Biochemist: How does a nanobody grip a site crowded with long, charged side chains, spread over strands and loops? The target is large ribosomal subunit protein uL24 (rplX) from Solibacter usitatus.

Target: MAIAKRKPAEPVRIELKKEDTVKVLTGRDKGKEGRVLAVNRETGKVLVEHVMMIKRHTRPNPGKQIKGGIAERESPINASNVLIVCPGCHKAVRIAHHIDKIAGGKARRTRVCRKCGQTLDRK

Starting nanobody: DVQLVESGGGLVQPGGSLRLSCVASGFTFSSYTMGWVRQAPGKGLEWVSSIARGGSHYYADSVEGRFAISRDNAKNTLYLQMNRLKPEDTAVYYCAKDTTTNPPSKMEYFVYAGQGTQVTVSS

Computed backbone of the complex, before any changes:
């Protein structure tokens, strides 16, 4: 068994972006809403503000006058365990896509709320 | 200039299969995410599938499990194998090129320069 992690043969399909508001669907933080702080497309996990908080103990180190203490930070959660919250209808929704034509044979594929059609992409 | 030439469309019965091809020129084909978009009569463009330069593939929910995207970088050719075709798949299919090499895998901004190829699924 190799200790090094294998890269997935295919990246996890994640539609979430940094700064999206999401609602947690399962686990100890079910029902919480928070801002996406980071997206890891290789692991399929996201950091969500104030979600999956863990405590870290810093041990005292008298030689360096470190008092020790407890700090809290977010830990990763599977992207499949959250849904984006639409800023327009304020519901946790599935993402749909819309393609906007641009001059010169160009187009933009944008995320929209499946329920109300409002854009989910920040300008 | 980017050139994308689609072919392989036609009239088929429901449950049938077609294989679309897109021959590309005017850019370094192997460096870009490529994809398929379609336009049904009276509708806007809909994203169908994309394939990253590393070979990862993505599909719209409506075609997942039925369509298979592939590419042959040596021939500058993109393919779409369409199986178990439904009347809802009736559309003009366009080959699409991502506008950027970085970051890969999502075709957020893209070019569709060809005339497309008509796929008609009807009994």
């Amino acid at each position: 068994m190799a200790i090094a992690k294998r890269k997935p043969a295919e990246p996890v399909r994640i539609e979430l972006k940094k700064e999206d508001t999401v609602k947690v669907l399962t686990g100890r933080d079910k029902g919480k809403e928070g801002r996406v702080l980071a997206v890891n497309r290789e692991t399929g996990k996201v950091l969500v503000e104030h979600v999956m908080m863990i405590k870290r103990h810093t041990r005292p180190n008298p030689g360096k006058q470190i008092k020790g203490g407890i700090a809290e930070r977010e830990s990763p959660i599977n992207a499949s365990n959250v849904l984006i919250v639409c800023p327009g209808c304020h519901k946790a929704v599935r993402i749909a896509h819309h393609i906007d034509k641009i001059a010169g044979g160009k187009a933009r594929r944008t995320r929209v709320c499946r329920k109300c059609g409002q854009t989910l992409d920040r300008k | 200039d980017v050139q994308l030439v689609e072919s392989g469309g036609g009239l088929v019965q429901p449950g049938g299969s077609l294989r679309l091809s897109c021959v590309a020129s005017g850019f370094t084909f192997s460096s870009y995410t490529m994809g398929w978009v379609r336009q049904a009569p009276g509708k806007g463009l809909e994203w169908v599938s994309s394939i990253a330069r590393g070979g990862s593939h993505y599909y719209a929910d409506s075609v997942e499990g039925r369509f298979a995207i592939s590419r042959d970088n040596a021939k500058n050719t993109l393919y779409l194998q369409m199986n178990r075709l439904k009347p809802e798949d009736t559309a003009v299919y366009y080959c699409a090129k991502d506008t950027t090499t970085n970051p890969p895998s999502k075709m957020e901004y893209f070019v569709y320069a060809g005339q497309g190829t008509q796929v008609t699924v009807s009994s």

Structural biologist: Every structure and outcome here is computed, not measured. Initially, binder E108, F110 and Y112 form backbone hydrogen bonds with target R109, A107 and G105, while binder Y58 rests against target R13.

Biochemist: What does the mutation Y109S do in the first round?

Structural biologist: It is predicted to weaken binding. Binder Y109 lies against target R108 and hydrogen-bonds to it. With serine, no reliable pose emerges, perhaps because it is too short to do either.

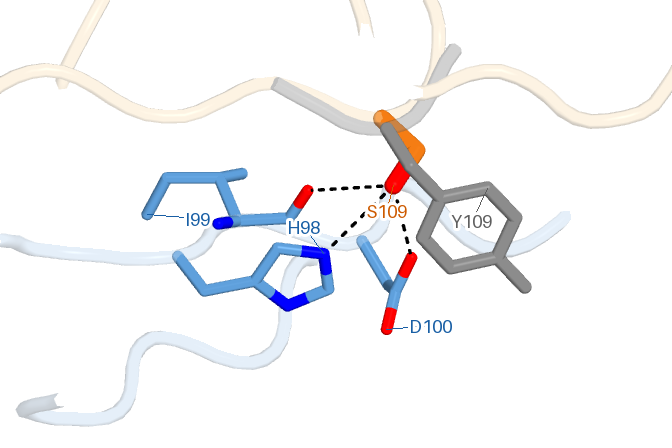
Y109S near target H98, I99 and D100, with the old binder overlaid on the new pose (old side chain gray, new orange, target blue). Only one of the repeated predictions is pictured each time, with dashes for its possible hydrogen bonds; only those that persist from model to model count as bonds in the text.

Biochemist: And V111R?

Structural biologist: Predicted affinity is lower. Binder V111 touches target K106, and the arginine variant cannot be placed with confidence. Repulsion between positive charges is a plausible cause.

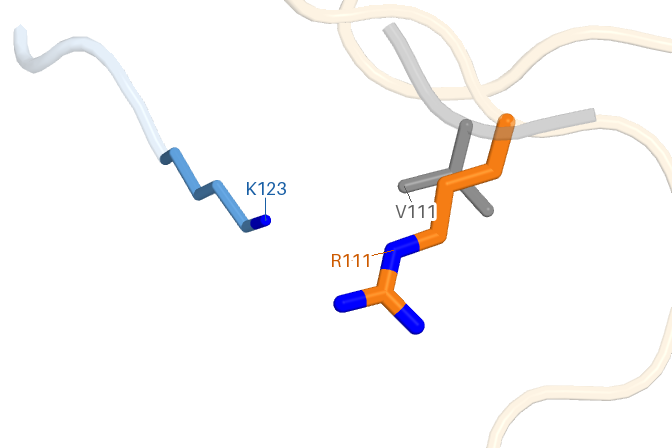
V111R with target K123, the old binder overlaid on the new pose.

Biochemist: What about V111E?

Structural biologist: It is about level by the score. Glutamate keeps the packing against target K106 and adds a salt bridge, without net benefit. The starting sequence remains the working design.

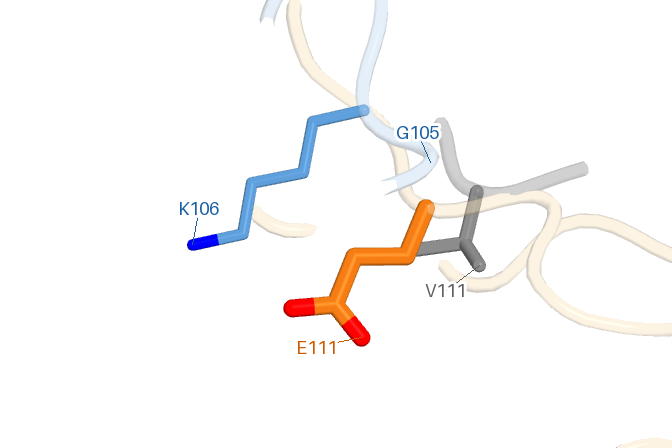
V111E with target G105 and K106.

Biochemist: And V111D?

Structural biologist: That is predicted to stabilize the complex, so it enters the working design. Aspartate trades valine's packing for a salt bridge with target K106. Glutamate bridges too, so charge alone cannot explain this; the shorter side chain may sacrifice less freedom on pairing.

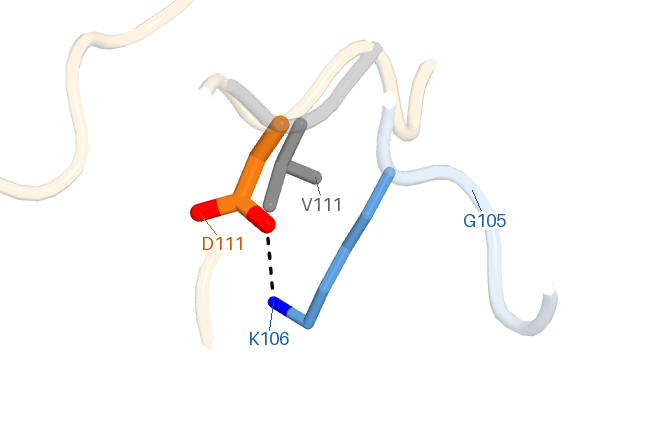
V111D with target G105 and K106.

Biochemist: How does M107P fare?

Structural biologist: It is far inferior by the score. Binder M107 only grazes target R109, so lost contact hardly explains why the variant has no dependable pose. Proline may distort the backbone beside the stretch that pairs with the target.

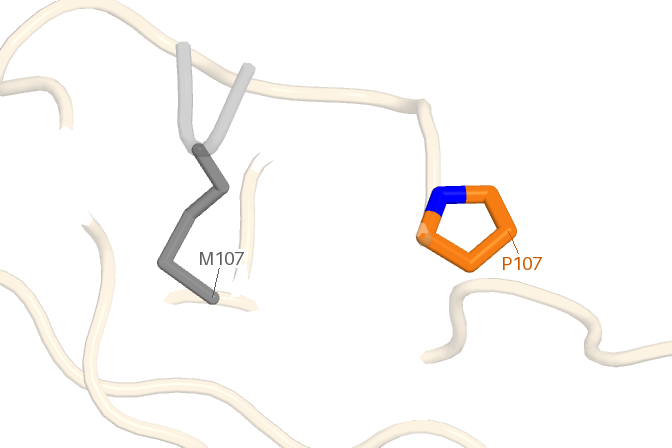
M107P, the old binder overlaid on the new pose, with no target residue near enough to draw.

Biochemist: What happens with F110L?

Structural biologist: Predicted affinity is much lower. Binder F110 nestles against target I99 and A107, and its backbone bonds to that of A107. Leucine yields no trustworthy pose, suggesting that this nonpolar patch needs the ring's size or shape.

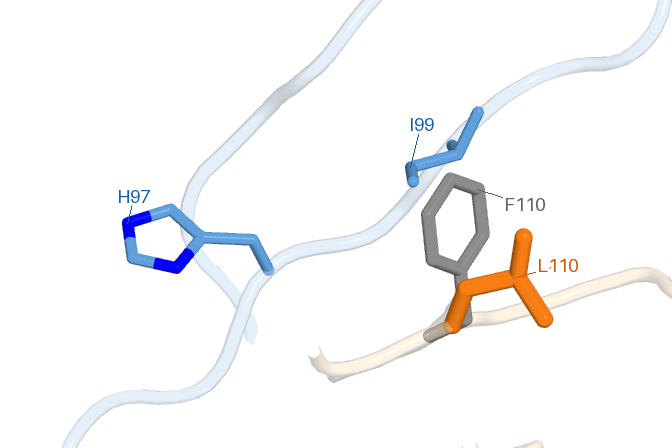
F110L with target H97 and I99, the old binder overlaid on the new pose.

Biochemist: And Y109A?

Structural biologist: It is predicted to destabilize the complex severely. In the working design, binder Y109 touches target I102 and R108 and hydrogen-bonds to the arginine. Alanine, like serine, leaves the placement uncertain, so small side chains seem unable to replace this ring.

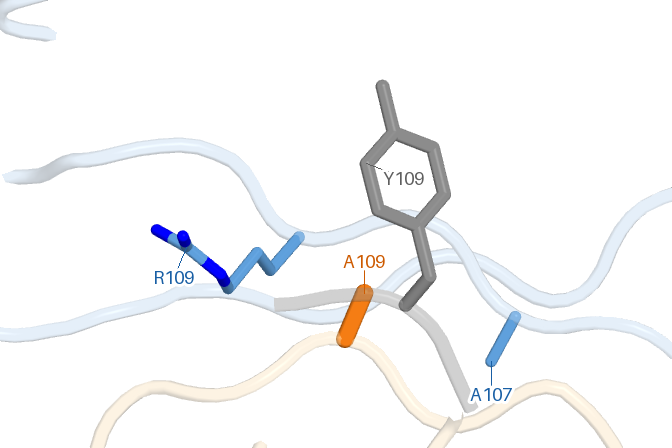
Y109A with target A107 and R109, the old binder overlaid on the new pose.

Biochemist: What does Y58Q do?

Structural biologist: It is predicted to weaken binding greatly. Binder Y58 leans on target R13, and the glutamine variant finds no convincing pose. An aromatic face probably supports arginine better than a flexible amide does.

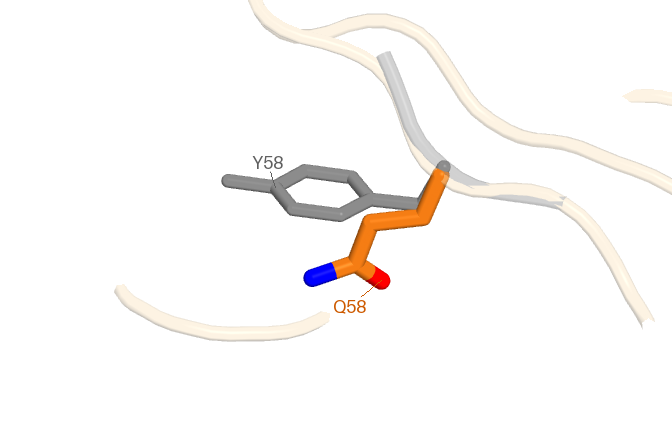
Y58Q, the old binder overlaid on the new pose, with no target residue near enough to draw.

Biochemist: How does the round with S50D/P104Y go?

Structural biologist: Predicted affinity is higher, and both mutations join the working design. Neither original residue has a consistent target contact. Now binder D50 forms a salt bridge with target R13, and binder Y104 lies against target R41. Binder S56 and K106 also gain packing against target E10 and R13, respectively. An acid and a ring both suit arginine, but the credit cannot be divided.

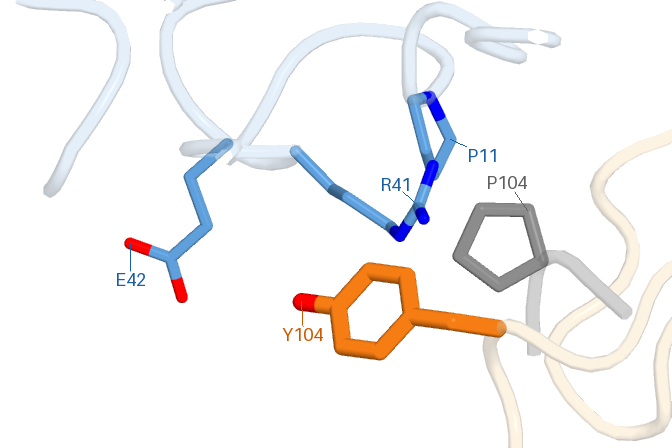
P104Y with target P11, R41 and E42.

Biochemist: What about E108Y?

Structural biologist: By the score, it is far inferior. The backbone bond to target R109 survives, but the salt bridge with target K17 gives way to packing against E15 and K17 and a hydrogen bond to E15. Among other shifts, binder Y109 loses its hydrogen bond to target R108, while binder D50 gains a bridge to target R109. The new contacts apparently cannot make up for losing the acid.

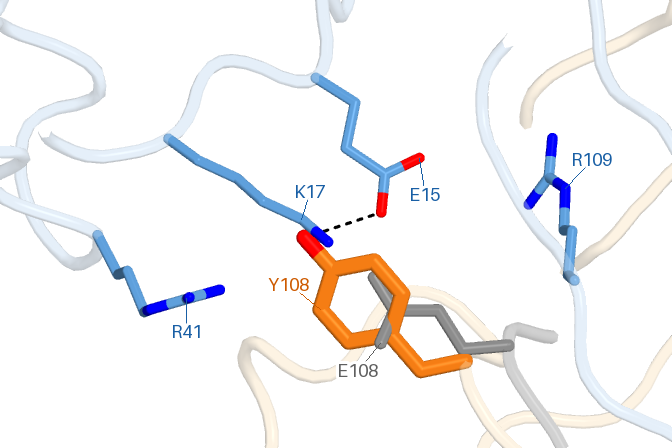
E108Y with target E15, K17, R41 and R109.

Biochemist: And K106W, at the binder's own K106?

Structural biologist: Predicted affinity is essentially unchanged, so lysine stays. It touches target R13, makes a backbone hydrogen bond to target R109, and sits near the likewise positive target R41. Tryptophan keeps the first two contacts, removes the charge and spreads across target I14, E15 and R41. Contacts also appear elsewhere, but binder Y109 leaves target I102. Why the gains bring no benefit is unclear.

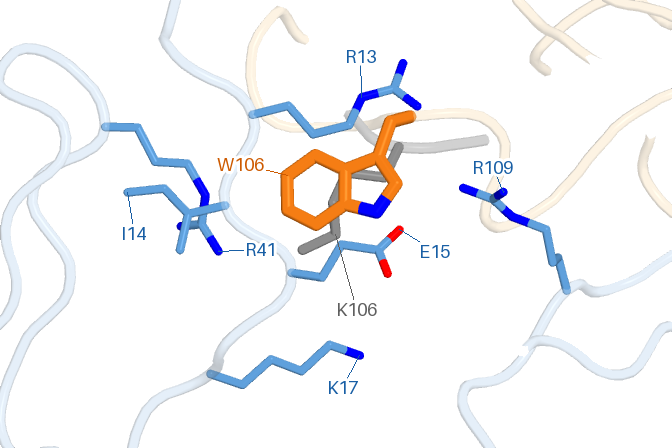
K106W with target R13, I14, E15, K17, R41 and R109.

Biochemist: What comes of D50N/Y104P?

Structural biologist: The pair is predicted to destabilize the complex greatly, and no reliable pose remains. It removes both the charge that pairs with target R13 and the ring that meets target R41. At least one probably matters, but this round cannot say which.

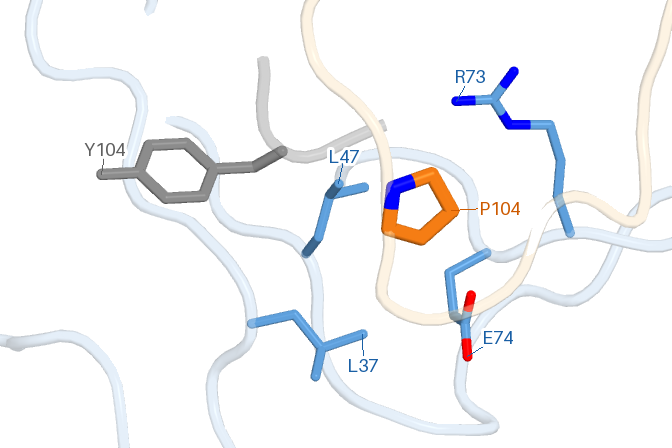
Y104P with target L37, L47, R73 and E74, the old binder overlaid on the new pose.

Biochemist: And K106Y?

Structural biologist: It is predicted to strengthen binding and joins the working design. Tyrosine retains lysine's contacts with target R13 and R109, removes the charge near R41, lies along I14 and E15, and hydrogen-bonds to the I14 backbone. Tryptophan also removes the charge and adds packing, so that bond may be the difference. Changes elsewhere could contribute: binder H57 replaces S56 against target E10, and binder E108 gains a bridge to target R108.

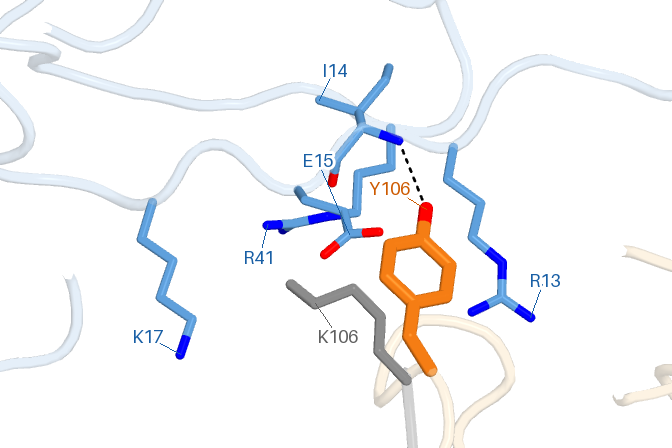
K106Y with target R13, I14, E15, K17 and R41.

Biochemist: How about Y58I/F110I?

Structural biologist: Predicted affinity is far lower. Binder I58 still touches target R13 but lacks tyrosine's hydrogen bond to the target P11 backbone. Binder I110 keeps its contacts with target A107 but loses I99. Binder H57 also lets go of target E10, although new contacts form, including binder T33 with target R13. Either ring's loss could be responsible.

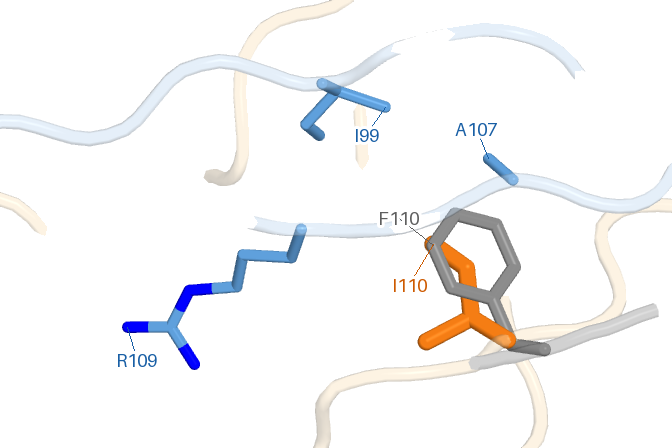
F110I with target I99, A107 and R109.

Biochemist: Which design is best overall?

Structural biologist: S50D/P104Y/K106Y/V111D, which is far superior to the start by the score. Confidence in its predicted interface is moderate.

Its sequence: DVQLVESGGGLVQPGGSLRLSCVASGFTFSSYTMGWVRQAPGKGLEWVSDIARGGSHYYADSVEGRFAISRDNAKNTLYLQMNRLKPEDTAVYYCAKDTTTNPYSYMEYFDYAGQGTQVTVSS

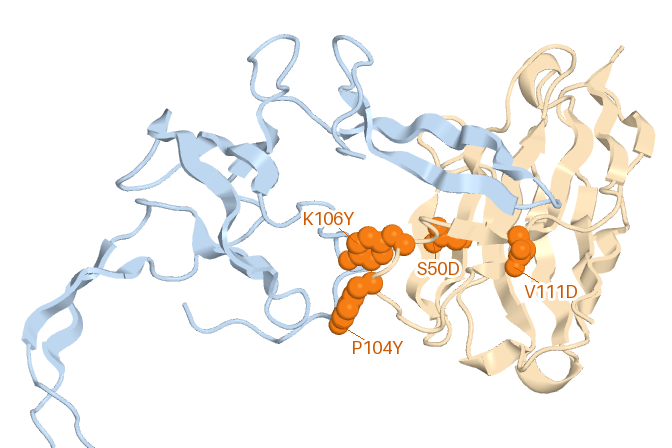
The whole final complex, target pale blue and binder pale orange, with side chains that differ from the start as orange spheres.

Biochemist: So what does this target want from a binder?

Structural biologist: The predictions favor backbone pairing through binder E108, F110 and Y112, surrounded by acids and aromatic rings. The favored acids are binder E108 facing target K17 and R108, and a short aspartate at 111 facing target K106. The favored rings are binder Y58 on target R13, Y106 along target R13 to E15, Y109 on target R108, and F110 on target I99 and A107. Binder D50 and Y104, meeting target R13 and R41, are supported only as a pair.

The predictions argue against smaller, nonaromatic replacements at binder 58, 109 and 110, proline at 107, tyrosine at 108 and arginine at 111. Fit seems to count alongside chemistry, since an extra salt bridge or a larger ring does not always raise predicted affinity.